Researcher: The target is a DUF1508 domain-containing protein from a Desulfuromonadales bacterium, and the design is a 71-residue minibinder.

Target sequence: MMTTKGLPQIEIRRAGSQEFYFVFRLPSDGIFISIFFENISDVTAAIENIQRHSKINEYYLLETTPTEQTYFIFKPKIKGPIGQSTMYDHVSAMKSGLQYMKKHLLSAEIVDLTP

Starting binder: EPEGRSYADRVLEALDAFAPYLQPYVEELAEIAEDPELSEPVREAARYLASTAWMRAFSLVDRYVREEEEQ

This is the structural model for those sequences.
């Protein structure tokens, strides 16, 4: 499935003055956003880690909000969560985004968008 | 042009604008996470909260942008 540049992309971005994170764009204007890291090397290591483990079903935790929206979290067993998806109004859309991530995250191009 | 400001781009722009207001609380949690006078469960909780605070802000921003699109 092609995106705006024809290939899926992981975007490294900066938050505020001291934090970095990554974003992976999902279909239907969804995104997966990571936790924040203190430096580029940590976010790069996190990207490599999540790419390597992107097909491990047990690391995708499905959640529901009190207002009945759904989303997924990526959480390795030993560590805290790496990130989460946007909220979806329907479980089927959330599952589509999850399957897209499982299929495409490993081969996604890494693009550094920091200033 | 409609594609110049996708829903995802609007969420990320709003999150960036929100970041300065959240950053001091994240820094305080990080200090708690490193305080040797506190128990390990308390430090672990602070690390979890600090690392997920931006995802929580993301969830709020996501809802706000979604509600504006419904109008």
């Amino acid at each position: 499935m092609m995106t705006t540049k024809g290939l899926p992309q992981i975007e490294i971005r900066r938050a505020g003055s001291q934090e970095f994170y990554f974003v992976f764009r999902l279909p239907s204007d969804g995104i997966f956003i990571s936790i924040f890291f203190e430096n580029i090397s940590d976010v790069t290591a996190a990207i490599e880690n999540i790419q390597r483990h992107s097909k491990i079903n047990e690391y995708y935790l499905l959640e529901t909000t009190p207002t009945e929206q759904t989303y997924f979290i990526f959480k390795p067993k030993i560590k805290g969560p790496i990130g989460q998806s946007t909220m979806y109004d329907h479980v089927s859309a959330m599952k589509s985004g999850l399957q897209y991530m499982k299929k495409h995250l490993l081969s996604a191009e890494i693009v550094d968008l920091t200033p | 042009e409609p594609e110049g400001r996708s829903y995802a781009d609007r969420v990320l722009e709003a999150l960036d604008a929100f970041a300065p207001y959240l950053q001091p609380y994240v820094e305080e949690l990080a200090e708690i996470a490193e305080d040797p006078e506190l128990s390990e469960p308390v430090r672990e909780a602070a690390r979890y909260l600090a690392s997920t605070a931006w995802m929580r802000a993301f969830s709020l921003v996501d809802r706000y942008v979604r509600e504006e699109e419904e109008q």

What is the site like?

Modeller: It is mostly strands, with hydrophobic target residues such as I31, I33 and I35, loops bearing F36 and P81, and several charged side chains. The binder meets it with two helices. All structures and outcomes here are computed, and none is confirmed by experiment.

Researcher: What does A30→R do in the binder's first helix?

Modeller: Computed binding goes up sharply. Alanine makes no steady contact, whereas arginine reaches target E19 and E38 and forms salt bridges, which probably explains the gain. This design becomes the parent.

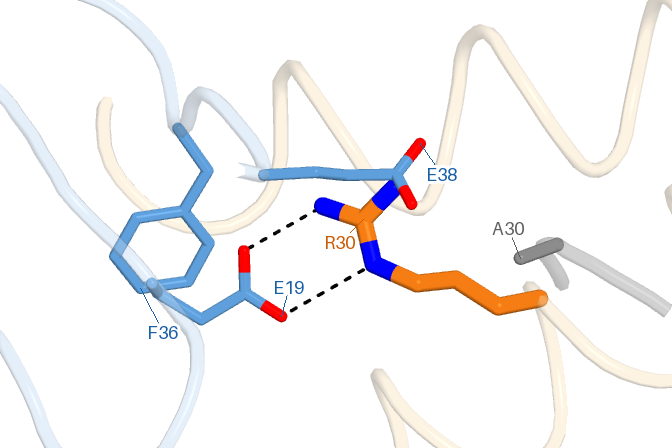
A30→R near target E19, F36 and E38, with the old side chain gray, the new one orange and target residues blue. The close-ups each come from a single predicted structure, whose polar contacts are dashed; the text goes by what most predictions agree on, which may be fewer bonds.

Researcher: And L12→W + Y48→L + W54→L?

Modeller: It is a far poorer predicted binder, so the parent stays. In the parent, L12 touches target V23 and I31, Y48 rests on P81, and W54 covers A15, Y21, I33 and F36. The variant has no reliable placement, and no mutation can be blamed individually.

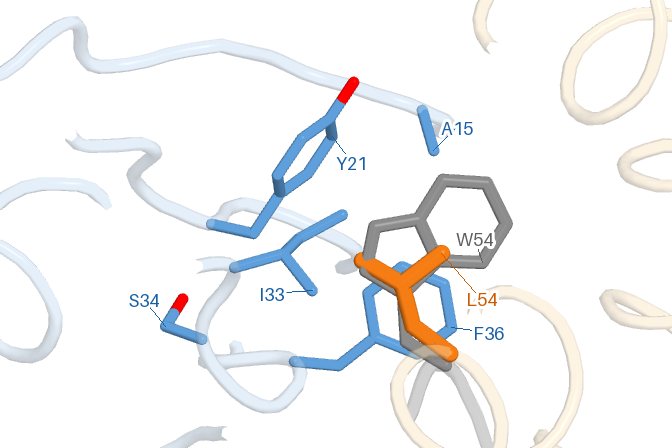
W54→L beside target A15, Y21, I33 and F36.

Researcher: What about E34→R?

Modeller: It comes out ahead in the prediction and is kept. The first-helix glutamate sits near target E38, like charge against like. Arginine replaces that likely repulsion with a salt bridge.

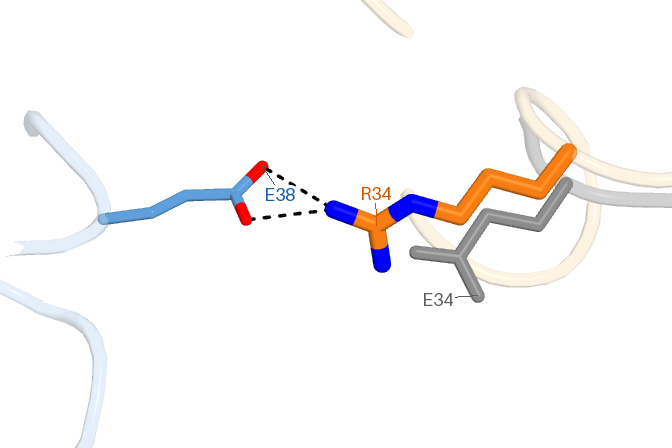
E34→R beside target E38.

Researcher: How does Q23→Y + W54→L fare?

Modeller: Computed binding drops steeply. Binder position 23 trades target E19 for G16, while leucine at 54 keeps Y21, I33 and F36 but loses A15. It may cover this patch less well than tryptophan, though either mutation could be responsible.

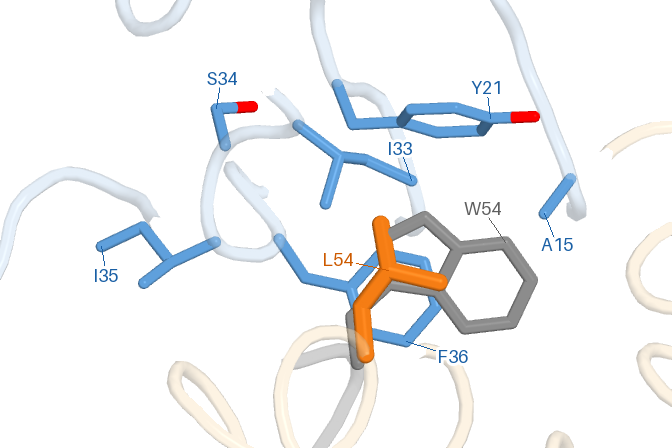
W54→L among target A15, Y21, I33 and F36.

Researcher: What happens with A19→I?

Modeller: By the model, it is much less likely to bind. This first-helix residue keeps target A15 and adds F36, but binder W54 exchanges A15 for I35. The branched side chain may crowd the tryptophan.

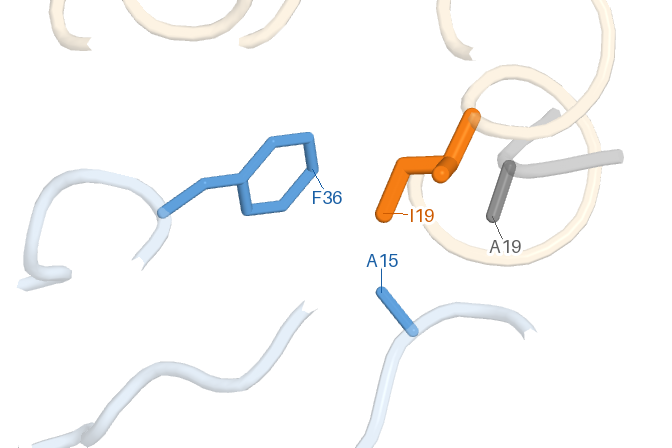
A19→I beside target A15 and F36.

Researcher: And L22→F + R34→E?

Modeller: That falls far behind in the prediction. Phenylalanine loses leucine's contact with target F36, as does binder V26, and glutamate gives up the E38 salt bridge. Packing and charge may both contribute.

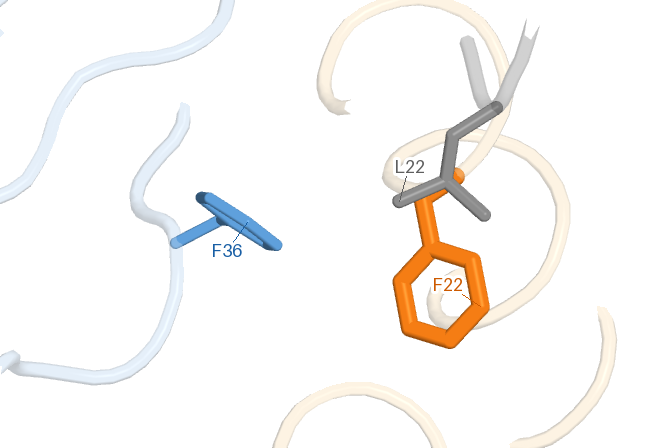
L22→F near target F36.

Researcher: What comes of Q23→M + M55→K + F58→E?

Modeller: It is much less likely to bind, by the model, and no dependable arrangement emerges. The parent's Q23 touches target E19. In its second helix, M55 lies against I35, I73 and P81, and F58 against I31, I33 and Q84 through T86. Burying charges there is plausibly costly, but this round cannot separate the mutations.

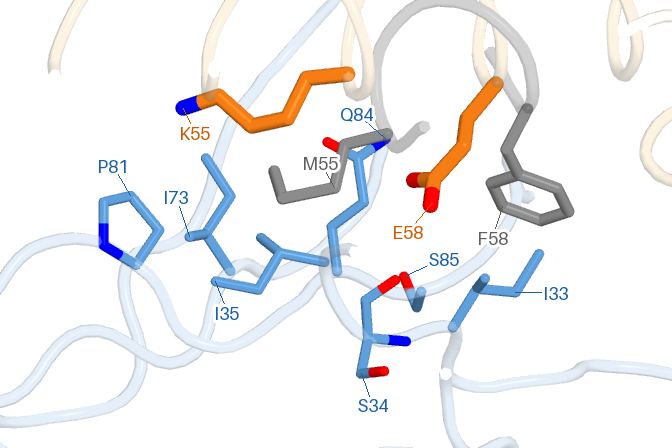
F58→E and M55→K near target I33, I35, I73 and P81.

Researcher: What does L22→D do?

Modeller: Computed binding goes down a long way. Aspartate loses leucine's packing on target F36, and binder V26 loses that ring too, while A19 leaves target A15. A charged group probably disturbs this hydrophobic cluster.

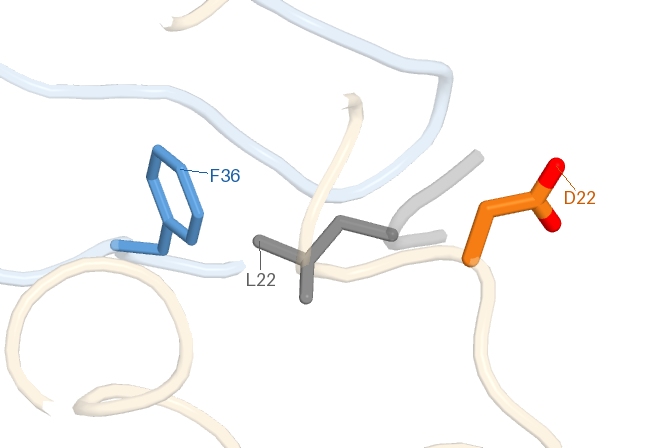
L22→D near target F36.

Researcher: How about L12→V?

Modeller: The result is a much poorer predicted binder. Valine touches target R13 instead of V23 and I31, and farther along the helix, binder L22 and V26 lose target F36. The shorter side chain may seat the helix differently.

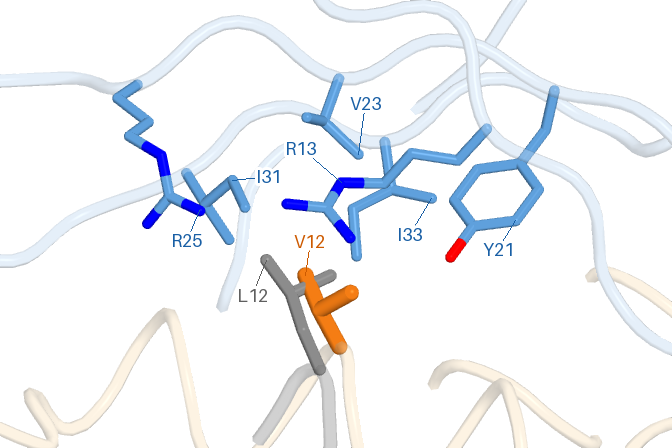
L12→V near target R13, V23 and I31.

Researcher: And F18→L + M55→L + D62→M?

Modeller: It comes out well behind in the prediction. Binder position 18 has no steady contact either way, and leucine at 55 keeps methionine's partners except target I73. Methionine at 62 touches target T86 and M87 but cannot replace aspartate's hydrogen bond to the M87 backbone, and binder R66 loses its bond there too. Those polar losses may matter.

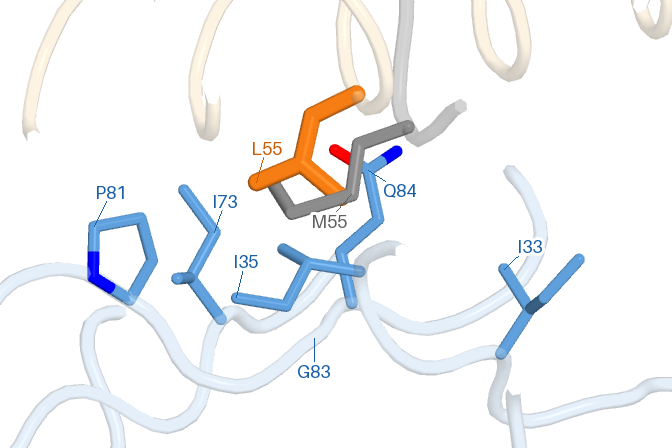
M55→L among target I35, I73, P81 and Q84.

Researcher: What does R34→E + M55→W give?

Modeller: Computed binding falls heavily. The salt bridge to target E38 disappears, and tryptophan keeps most of methionine's contacts but loses G83. Binder Y48 also leaves target P81. Extra bulk may compound the charge reversal.

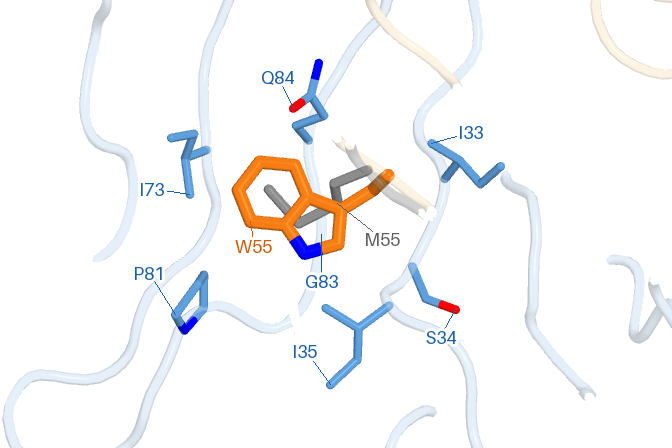
M55→W among target I35, I73, P81 and G83.

Researcher: What about Q23→L + D62→Q?

Modeller: This is a better predicted binder and becomes the parent. Leucine keeps target E19 and adds F36, although binder L22 loses that ring. Glutamine retains the hydrogen bond to the target's M87 backbone while also packing against T86 and M87. Either mutation could supply the gain.

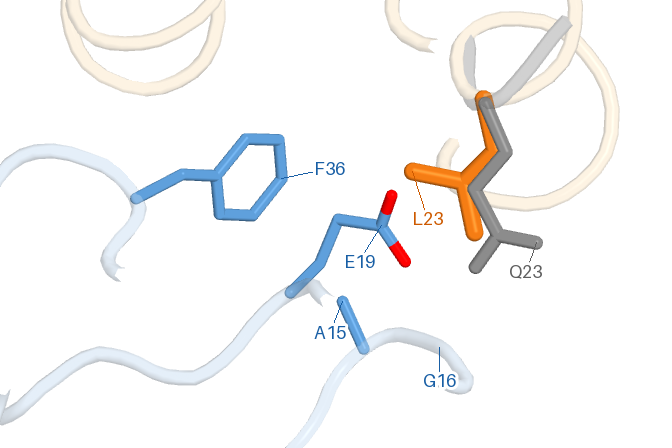
Q23→L beside target E19 and F36.

Researcher: How does A50→N + M55→K do?

Modeller: The model rates it far less likely to bind. Asparagine loses alanine's faint contact with target F36. Lysine only grazes I73 and Q84, giving up methionine's packing on I35, P81 and G83. Charge seems ill suited here, though it is not tested alone.

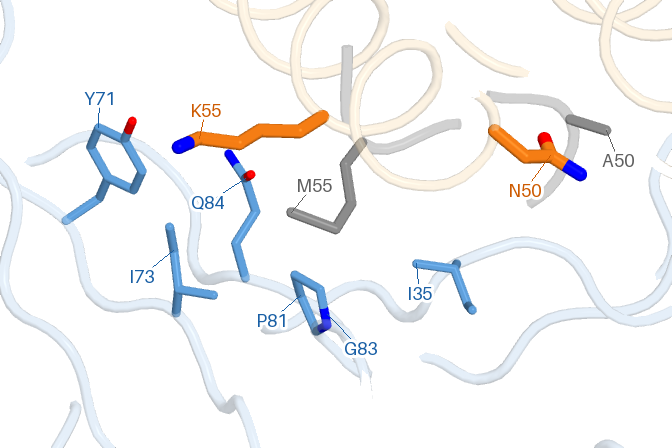
M55→K and A50→N near target I35, I73, P81 and Q84.

Researcher: And Q62→I?

Modeller: Computed binding goes down. Isoleucine touches target Q84, T86 and M87, but its side chain cannot make glutamine's hydrogen bond to the M87 backbone, and the binder shifts. Added packing apparently fails to compensate.

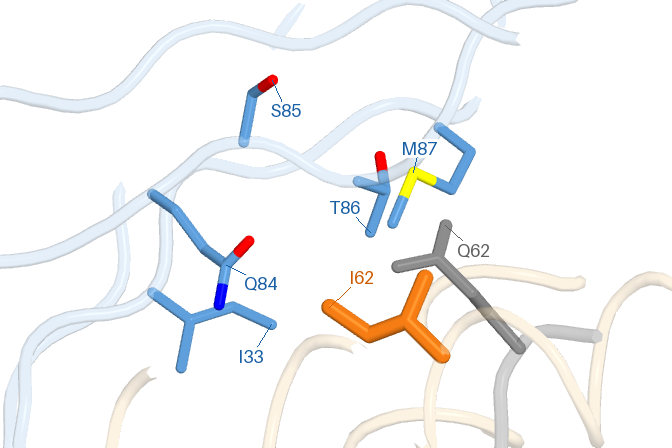
Q62→I beside target Q84, T86 and M87.

Researcher: What happens with Y7→F + M55→L + S59→N?

Modeller: It comes out ahead in the prediction and is carried forward. Phenylalanine keeps the backbone hydrogen bond to target D29 and adds packing there. Leucine trades target I73 for I33, while asparagine preserves the hydrogen bond to Q84 and reaches M87. The credit cannot be divided, but M55→L, earlier part of a losing combination, is evidently tolerated here.

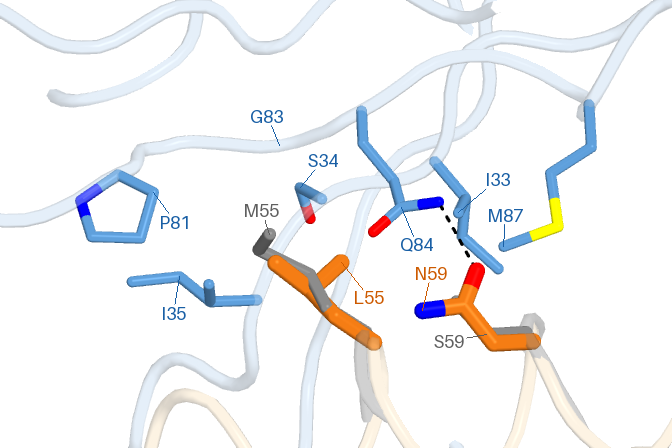
M55→L and S59→N near target I33, I35, Q84 and M87.

Researcher: And F58→V + Q62→I + R66→S?

Modeller: Computed binding declines sharply. Of phenylalanine's broad footprint, valine keeps only target I33. Isoleucine touches T86, serine makes no steady contact, and both lose their hydrogen bonds to the target's M87 backbone. Together they probably loosen the second helix's hold.

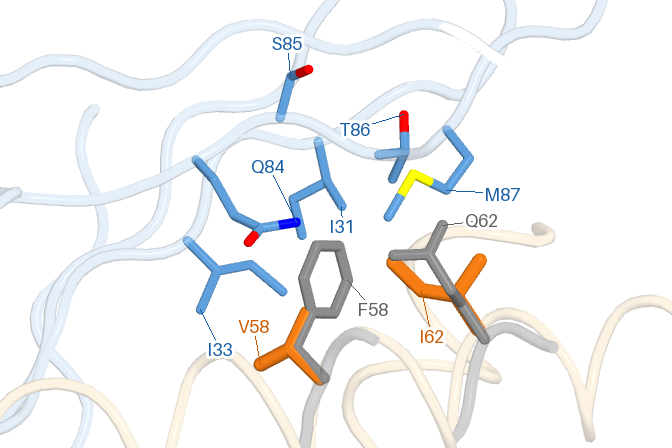
F58→V and Q62→I near target I31, I33, T86 and M87.

Researcher: Which design is best overall?

Modeller: The one carrying Y7→F + Q23→L + A30→R + E34→R + M55→L + S59→N + D62→Q. It is a far better predicted binder than the start, with a confidently modelled interface.

Final binder: EPEGRSFADRVLEALDAFAPYLLPYVEELREIARDPELSEPVREAARYLASTAWLRAFNLVQRYVREEEEQ

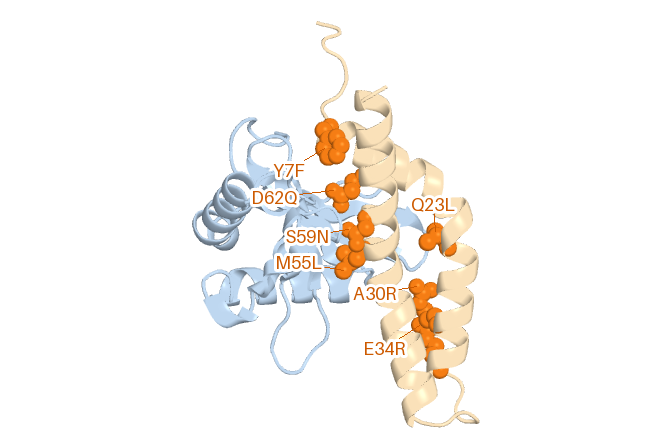
The final complex, with the target pale blue, the binder pale orange and side chains that differ from the start as orange spheres.

Researcher: So what does this target want from a binder?

Modeller: The predictions favor a hydrophobic center with matching polar groups around it. Binder W54, L55 and F58 cover the strands around target I33 and I35, which suggests large aromatics at 54 and 58 and an uncharged, medium-sized side chain at 55, although these positions change only in combinations. In the first helix, leucine is favored at 12 and 22 and small alanine at 19, while L23 and V26 meet target F36.

At the edges, the clearest predicted gains come from arginines at binder 30, facing target E19 and E38, and 34, facing E38. Binder N59, Q62 and R66 supply hydrogen bonds to target Q84 and the M87 backbone. The predictions argue against acid near target E38, charge in the hydrophobic patches, shrinking the side chains that fill them, extra bulk at binder 19, and trading the hydrogen bond at binder 62 for packing alone.